The binder covered a surface of acyl-coenzyme A thioesterase THEM4 made up of a hydrophobic strand near the start of the target chain, neighbouring strands and loops bearing charged side chains, and part of a helix. Nothing was measured in the laboratory: every structure and outcome was computed.

Target sequence: MSAPMLVLLPATSDTPHGFRRVRSSPGFMTTCGDFYVHESEPILATRITTAHLNAQDIVHGGFLATLADSAYGVILRRTNPDLIPRTAQLSVSYLGAVREGEFVEARVTLHKIGKRLMNGSCDVYVGDRMVLQTTAVFSVVAA

Starting minibinder, 83 residues: QDYSKPEDKHTSELNDGESKTLKFDDGDYVHLERKEDGSLLVTTRFRGKSTTQELEASDLKITVFKHGDEVLALFNGFLYLLQ

This is the structural model for those sequences.
């Protein structure tokens, strides 16, 4: 199955510098807020709203994992548009709390692309503060 | 959104300093200007409205097309909504 291409929207005065807003797609990610892709760096970002918080008013760990997982997909598709990735393993270390209003950046490094498997890392930041560190393995098939 | 069936599709390769107007069948168009510094200025005329964007484009090959009520460009691994 061909994966849908990401559509980037025109920049507005509310668009963070260097980023383009990603159009919301139907499904799970539509419920997760607005996302931004950096024009040149391998970064997917979002701003935290009250909808992202757990009962202790910090960002739900599941959402941070969702951001990282989505970031892998976006960056892999940007650099390898003929591949369809499916997450096989995601390992997550939670390093710091994230709060409402913070702008969160997930930076992806793709390490190795094999015939059927790919691995990478995705580190998530608020400013210079790393809040989440992940590694992942993906199965890949041709589109 | 299923962009596998684009309408009125045009593909062009533009080097720095080159410009091209890609006309759709109905007289709407996309004008592409790749500046000397490599940035891409895109002017879209669609349904009586003109819009302009400046985009960073490392790819030489730029494809524009219609899909439903929208005009899009494909380059650098992404779709860009033009209008």
């Amino acid at each position: 199955m061909s994966a849908p291409m990401l559509v980037l929207l025109p920049a507005t005065s509310d668009t963070p510098h260097g980023f383009r807003r990603v159009r919301s797609s139907p499904g799970f990610m539509t419920t997760c807020g607005d996302f931004y892709v950096h024009e040149s760096e391998p970064i997917l970002a979002t701003r935290i709203t009250t909808a992202h918080l757990n009962a202790q008013d910090i960002v739900h760990g599941g959402f941070l994992a969702t951001l990282a997982d989505s970031a892998y997909g976006v960056i892999l598709r940007r650099t390898n548009p003929d591949l369809i990735p499916r997450t096989a393993q995601l390992s997550v270390s939670y390093l710091g709390a994230v709060r409402e209003g913070e702008f969160v950046e997930a930076r992806v490094t793709l390490h190795k692309i094999g015939k059927r498997l790919m691995n990478g890392s995705c580190d998530v930041y608020v400013g210079d503060r790393m809040v989440l560190q992940t590694t992942a393995v993906f199965s890949v098939v041709a589109a | 959104q299923d962009y596998s069936k684009p309408e009125d599709k045009h593909t062009s390769e533009l080097n720095d300093g080159e410009s091209k107007t890609l006309k759709f069948d109905d007289g709407d168009y996309v004008h592409l200007e790749r500046k000397e510094d490599g940035s891409l200025l895109v002017t879209t005329r669609f349904r009586g409205k003109s819009t302009t964007q400046e985009l960073e484009a490392s790819d030489l090959k730029i494809t524009v097309f219609k899909h439903g009520d929208e005009v899009l460009a494909l380059f650098n691994g992404f779709l860009y909504l033009l209008q």

In the starting model, the binder's last strand paired with the target's hydrophobic strand, through backbone hydrogen bonds from binder L79 to target L6 and L8 and from binder L81 to target L8. Binder F78 nestled among target L6, L8, V37, V74 and R78. On the polar side of the interface, binder Q53 and E54 hydrogen-bonded to target R20, while binder Y3 and E70 engaged target R23. This design was the first lead, and each trial mutated whichever design led at the time.

The first trial tested L55->E, a variant predicted to bind far less avidly than the current lead. Binder L55, on the fifth strand, had only grazed target R20. Although glutamate can pair with arginine, the variant had no reliable placement on the target, and the slight original contact did not explain so large a loss.

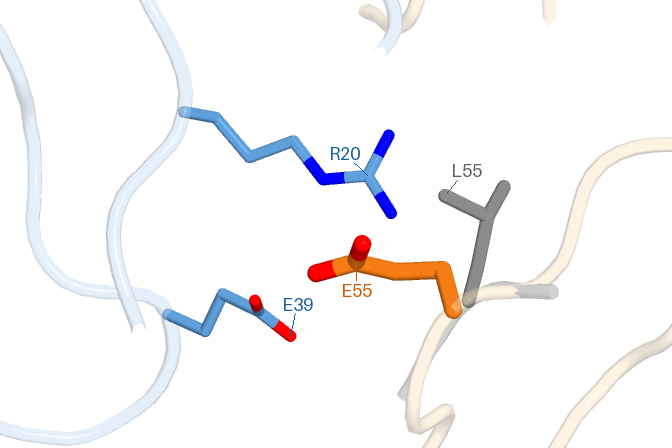
L55->E overlaid on the earlier pose, with the old side chain in gray, the new one in orange and target R20 and E39 in blue. These views use one predicted model apiece and draw its polar contacts as dashes; the text counts only contacts that most of the models share.

Binding was next evaluated for G77->V with L79->K, which hurt it badly in the prediction. Binder G77 had sat in a loop brushing target M5, R77 and R78, while binder L79 had rested against target M5 and V7. No convincing complex emerged. Lysine may have suited those greasy neighbours poorly, or valine may have strained the loop.

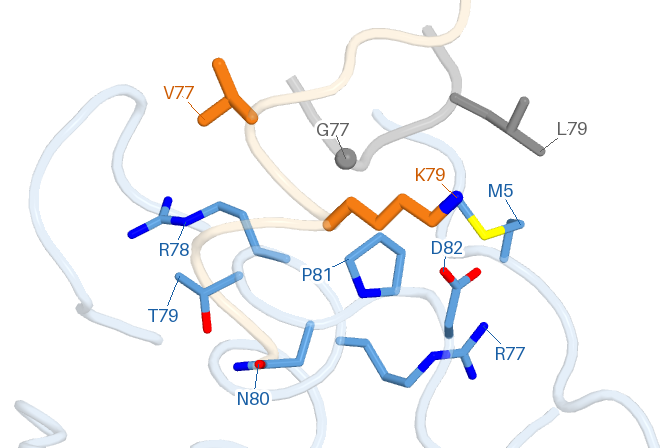
G77->V and L79->K overlaid on the earlier pose, with target M5, R77, R78, T79, N80, P81 and D82.

On the next prediction, N76->I made binding much weaker. Binder N76, in the same loop, had made only glancing contact with target R78, yet the variant could not be placed with confidence. Asparagine tolerates turn geometries that a beta-branched residue resists, so the cost may have lain in the loop's shape.

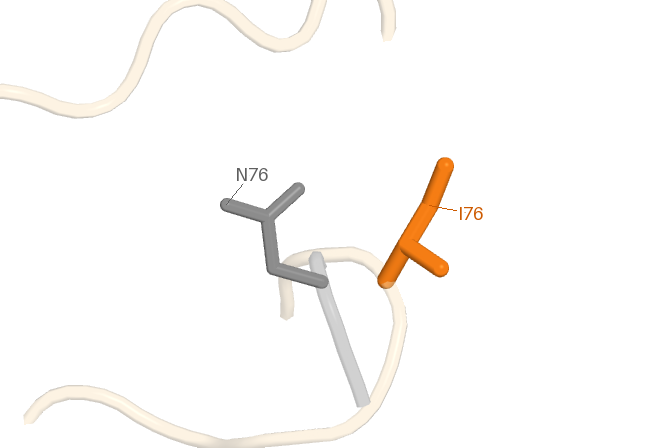
N76->I, with no target residue near enough to be drawn.

In the model, N76->Y appeared to leave the binder worse at binding the target. Tyrosine lay against target R78, as aromatic rings often do with arginine, but the added contact brought no net gain. Both replacements were consistent with a loop that preferred the small, polar asparagine.

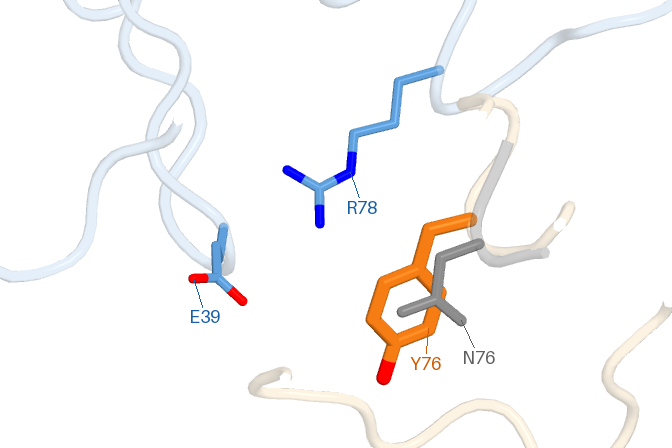
N76->Y, with target E39 and R78.

The variant carrying E54->L and E70->Q was expected to bind less avidly than the current lead. Binder position 54 kept its hydrogen bond to target R20, a backbone interaction. On the seventh strand, however, the salt bridge from binder position 70 to target R23 dwindled to a marginal contact, and binder L72 lost its packing against target V7. The missing charge pair was a plausible cause, though it was not tested separately.

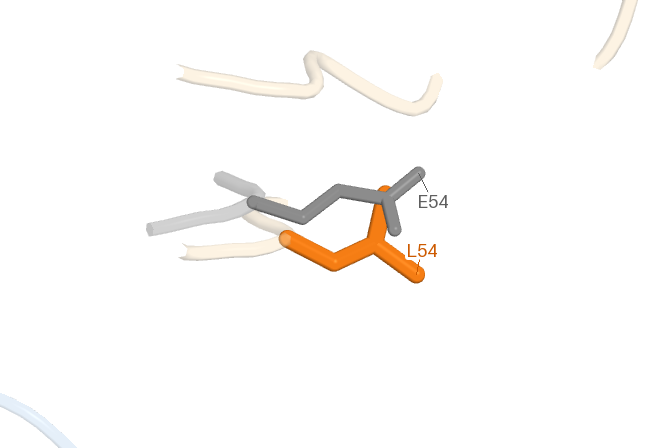
E54->L, with no target residue within drawing range.

Evaluated together, E56->K and E70->Y greatly hurt predicted binding. Binder E56 had lain in a loop at the fringe of target E39, where lysine might have supplied a complementary charge, but tyrosine could not preserve the salt bridge to target R23. The bound arrangement became too uncertain to show what either new residue did.

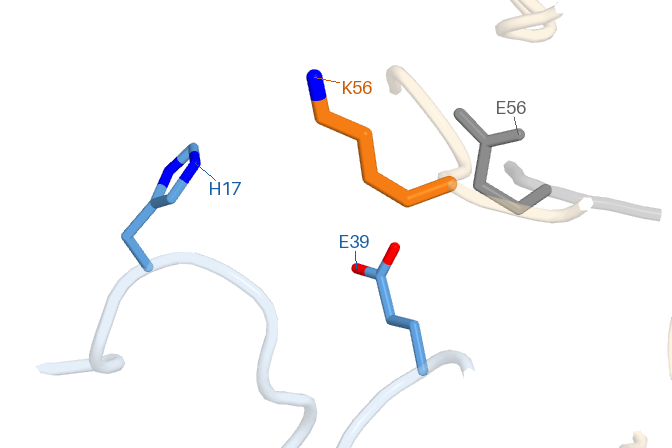
E56->K, with target H17 and E39.

The pairing of L55->Q with Y80->W was predicted to make binding far weaker. Binder L55 had skimmed target R20, and binder Y80, on the pairing strand, had leaned on target L8. The variant found no dependable position on the target. Either added polarity at 55 or the larger ring at 80 could have been responsible.

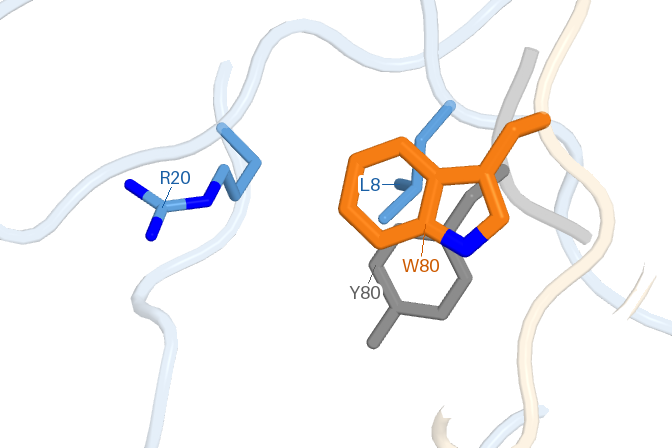
Y80->W, with target L8 and R20.

With E56->D and L81->F, the modelled binder appeared worse at binding. Binder F81 retained the backbone bond to target L8 and the packing against L9 and P10, and also reached target R23. Binder D56 gained packing and a backbone hydrogen bond with target E39, but brought two negative charges together. That repulsion, or the bulk of phenylalanine, may have outweighed the new contacts.

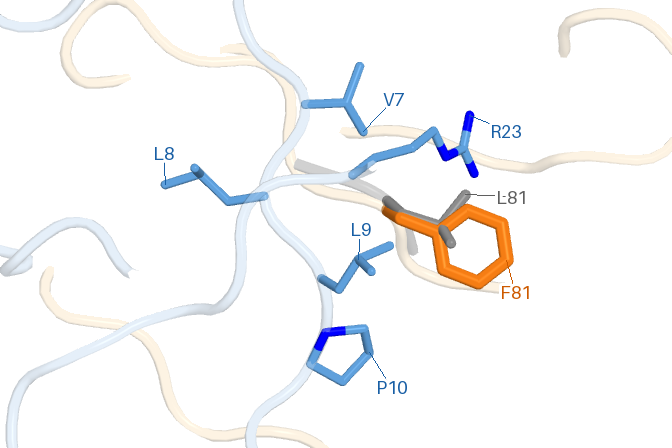
L81->F, with target V7, L8, L9, P10 and R23.

The Y3->Q and F78->M variant was predicted to bind less avidly than the current lead. Binder Y3 had packed against target V7 and hydrogen-bonded to R23, whereas glutamine made no lasting contact. Of the cluster of target residues around binder F78, methionine held only L8, and binder L72 also slipped away from target V7. One or both rings probably mattered, since their flexible replacements covered less of the surface.

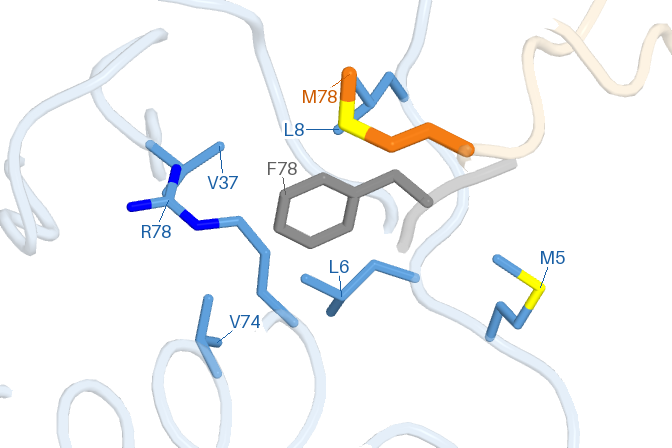
F78->M, with target M5, L6, L8, V37, V74 and R78.

Binding was then computed for E70->R alone, which hurt it severely. The mutation put a positive charge where glutamate had paired with target R23, and no trustworthy complex remained. This suggested that the target's arginine needed an acidic partner, in keeping with the earlier trials involving binder position 70.

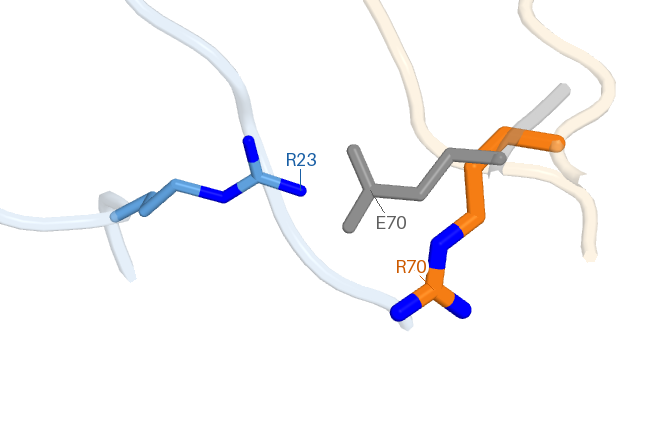
E70->R, with target R23.

On prediction, G77->I made binding much weaker. The glycine's light contacts with target M5, R77 and R78 gave way to an unresolved binding mode. As with valine earlier, a branched side chain may have crowded the site or opposed a backbone bend that glycine adopts easily.

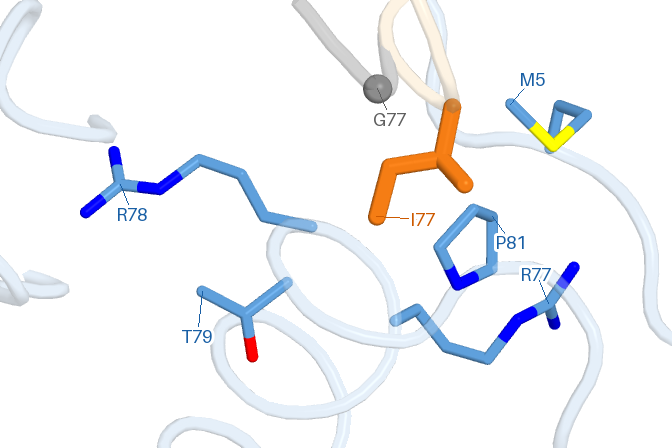
G77->I overlaid on the earlier pose, with target M5, R77, R78, T79 and P81.

In the model, E54->R with L79->I appeared to leave the binder better at binding, and both mutations were carried forward. Binder R54 kept the backbone bond to target R20. Binder I79, like leucine, lay against target M5 and V7 and paired with L6 and L8, while binder L72 lost its contact with target V7. The contacts did not explain the gain, although isoleucine's preference for strands may have steadied the pairing edge.

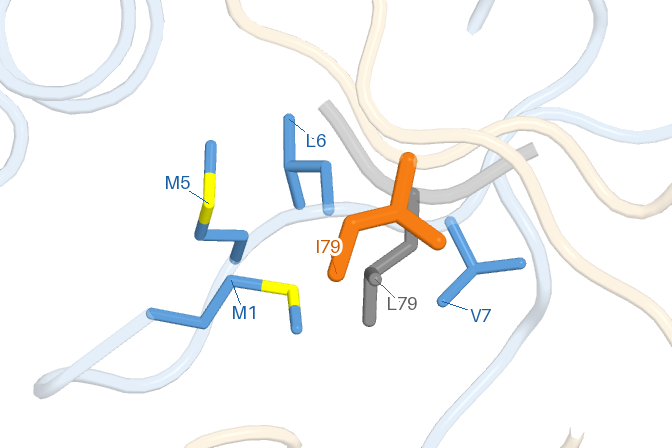
L79->I, with target M1, M5, L6 and V7.

The variant combining F65->I and L81->K was expected to bind less avidly than this new lead. Binder position 65, on the sixth strand, had no persistent target contact in either form. Binder K81 kept the backbone bond to target L8 and contact with P10, and picked up L9, but placed its positive charge near target R23. Repulsion there was one possible explanation, and disturbed packing within the binder was another.

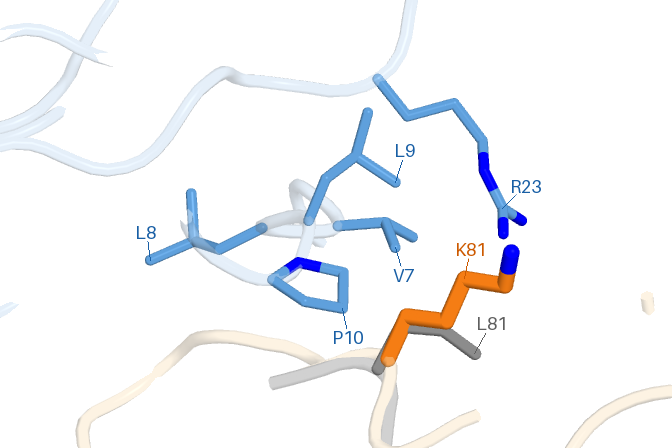
L81->K, with target V7, L8, L9, P10 and R23.

Binding was evaluated for L55->F with L74->K, which helped it in the prediction, and this variant became the current lead. Where leucine had only brushed target R20 and E39, binder F55 settled against R20. Binder position 74, on the seventh strand, touched target M5 both before and after. An aromatic face suits arginine, which made F55 an attractive explanation, but its contribution was not isolated.

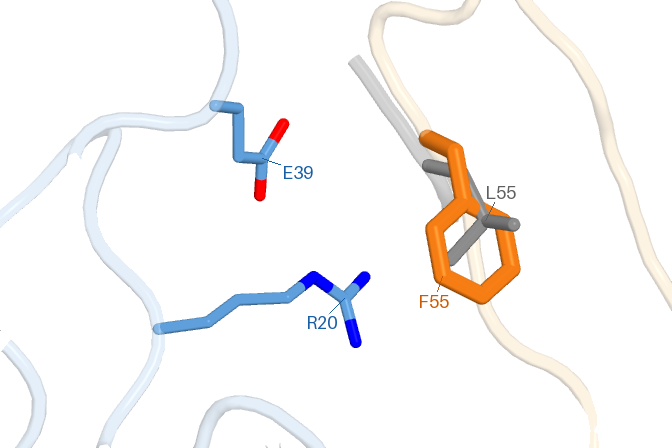
L55->F, with target R20 and E39.

As predicted by the model, S58->K made binding little different, and it was not kept. The serine, in a binder loop, had no stable contact, and lysine only just reached target S40. Binder E56 lost the backbone hydrogen bond to target E39 that it made in the current lead, apparently at little net cost.

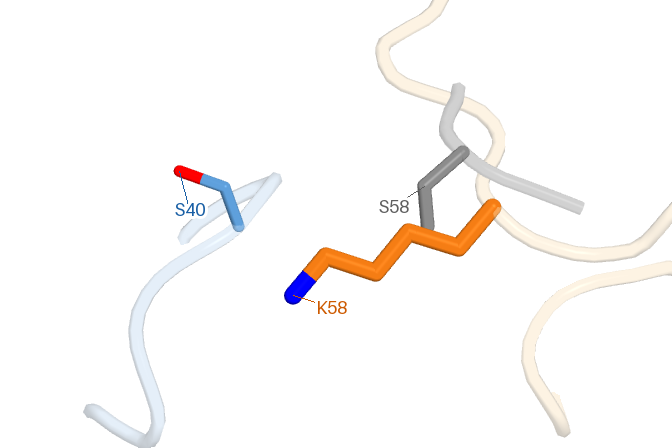
S58->K, with target S40.

The mutation E56->P appeared to leave the modelled binder better at binding, and it joined the current lead. Proline stayed against target E39, giving up the backbone hydrogen bond but removing a negative charge beside that glutamate. Relief of repulsion, perhaps with a stiffer loop, probably outweighed the lost bond.

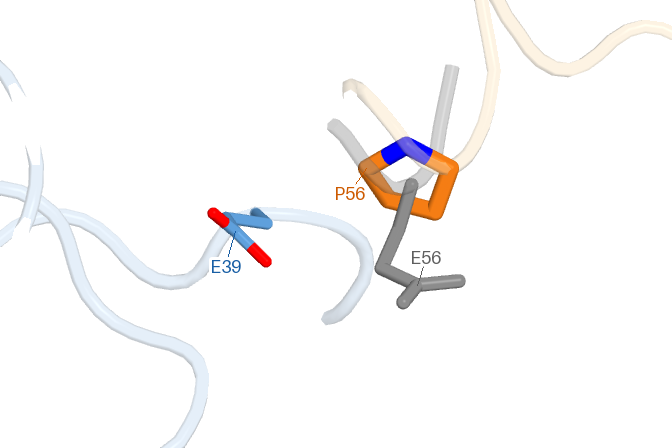
E56->P, with target E39.

The reversion R54->E was predicted to bind about as well as the current lead, so R54 stayed. The backbone bond to target R20 survived the charge reversal. This indifference hinted that L79->I had supplied the earlier joint gain, although the surrounding sequence had since changed.

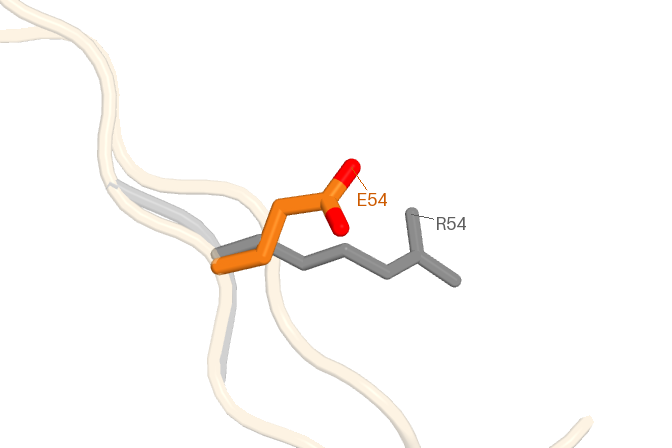
R54->E, with no target residue close enough to appear.

Computed for R45->H, binding was neither helped nor hurt appreciably, and the current lead stood. Neither side chain at this position on the binder's fourth strand made sustained contact with the target.

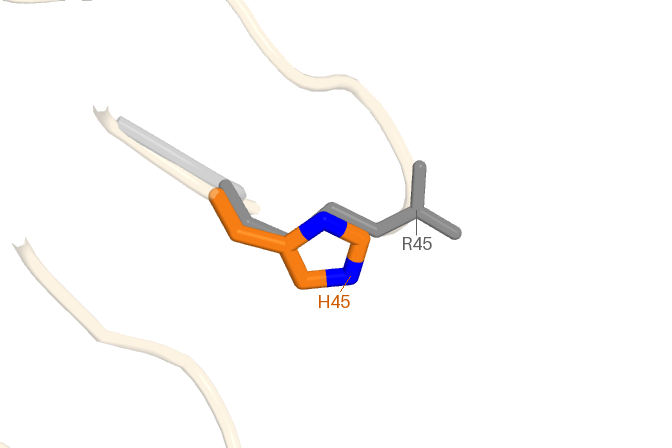
R45->H, with no target residue near enough to be shown.

Together, E70->Q and Y80->W made predicted binding far weaker. Binder Q70 replaced the salt bridge to target R23 with a hydrogen bond, while binder W80 packed against target L8 and R20 just as tyrosine had in the current lead. Lost charge attraction or an awkwardly large ring could have contributed. Each mutation had appeared in an earlier unfavorable pair, but neither was tested alone.

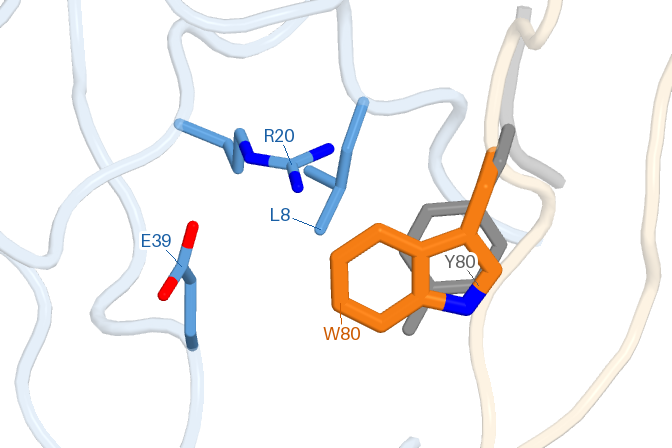
Y80->W, with target L8, R20 and E39.

The best design overall therefore carried E54->R, L55->F, E56->P, L74->K and L79->I. It was predicted to bind far better than the starting design, and its interface was modelled with confidence.

Final sequence: QDYSKPEDKHTSELNDGESKTLKFDDGDYVHLERKEDGSLLVTTRFRGKSTTQRFPASDLKITVFKHGDEVLAKFNGFIYLLQ

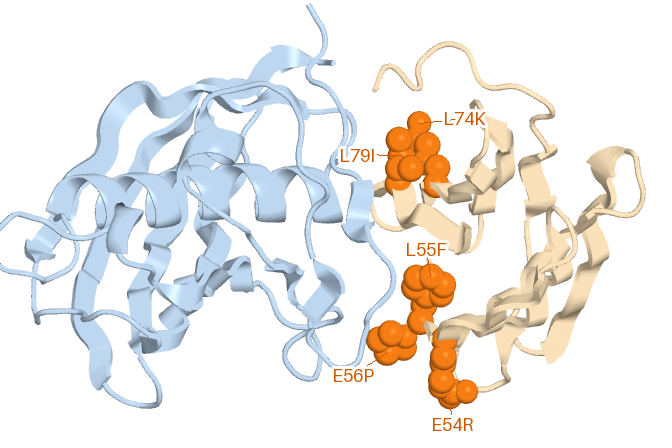
The final complex, with the target in pale blue, the binder in pale orange and the side chains that differ from the start as orange spheres.

The predictions favored a binder strand that paired with the backbone of target L6 and L8 and covered the surrounding hydrophobic surface. On the binder, this meant phenylalanine at 78 reaching toward the target helix, isoleucine at 79 against target M5 and V7, tyrosine at 80, and leucine at 81 against target L9 and P10. Around that strand, the preferred design met target R23 with an acidic residue at 70 and tyrosine at 3, target R20 with Q53, a backbone bond at 54 and an aromatic ring at 55, and target E39 with an uncharged proline at 56.

The predictions argued against placing like charges beside target R23 or E39, putting polar residues at binder position 55, or enlarging binder N76 and G77, even though those loop residues scarcely met the target. Larger rings at binder positions 80 and 81 were also disfavored, though only in paired mutations, whereas positions 45, 54 and 58 tolerated the single changes tried.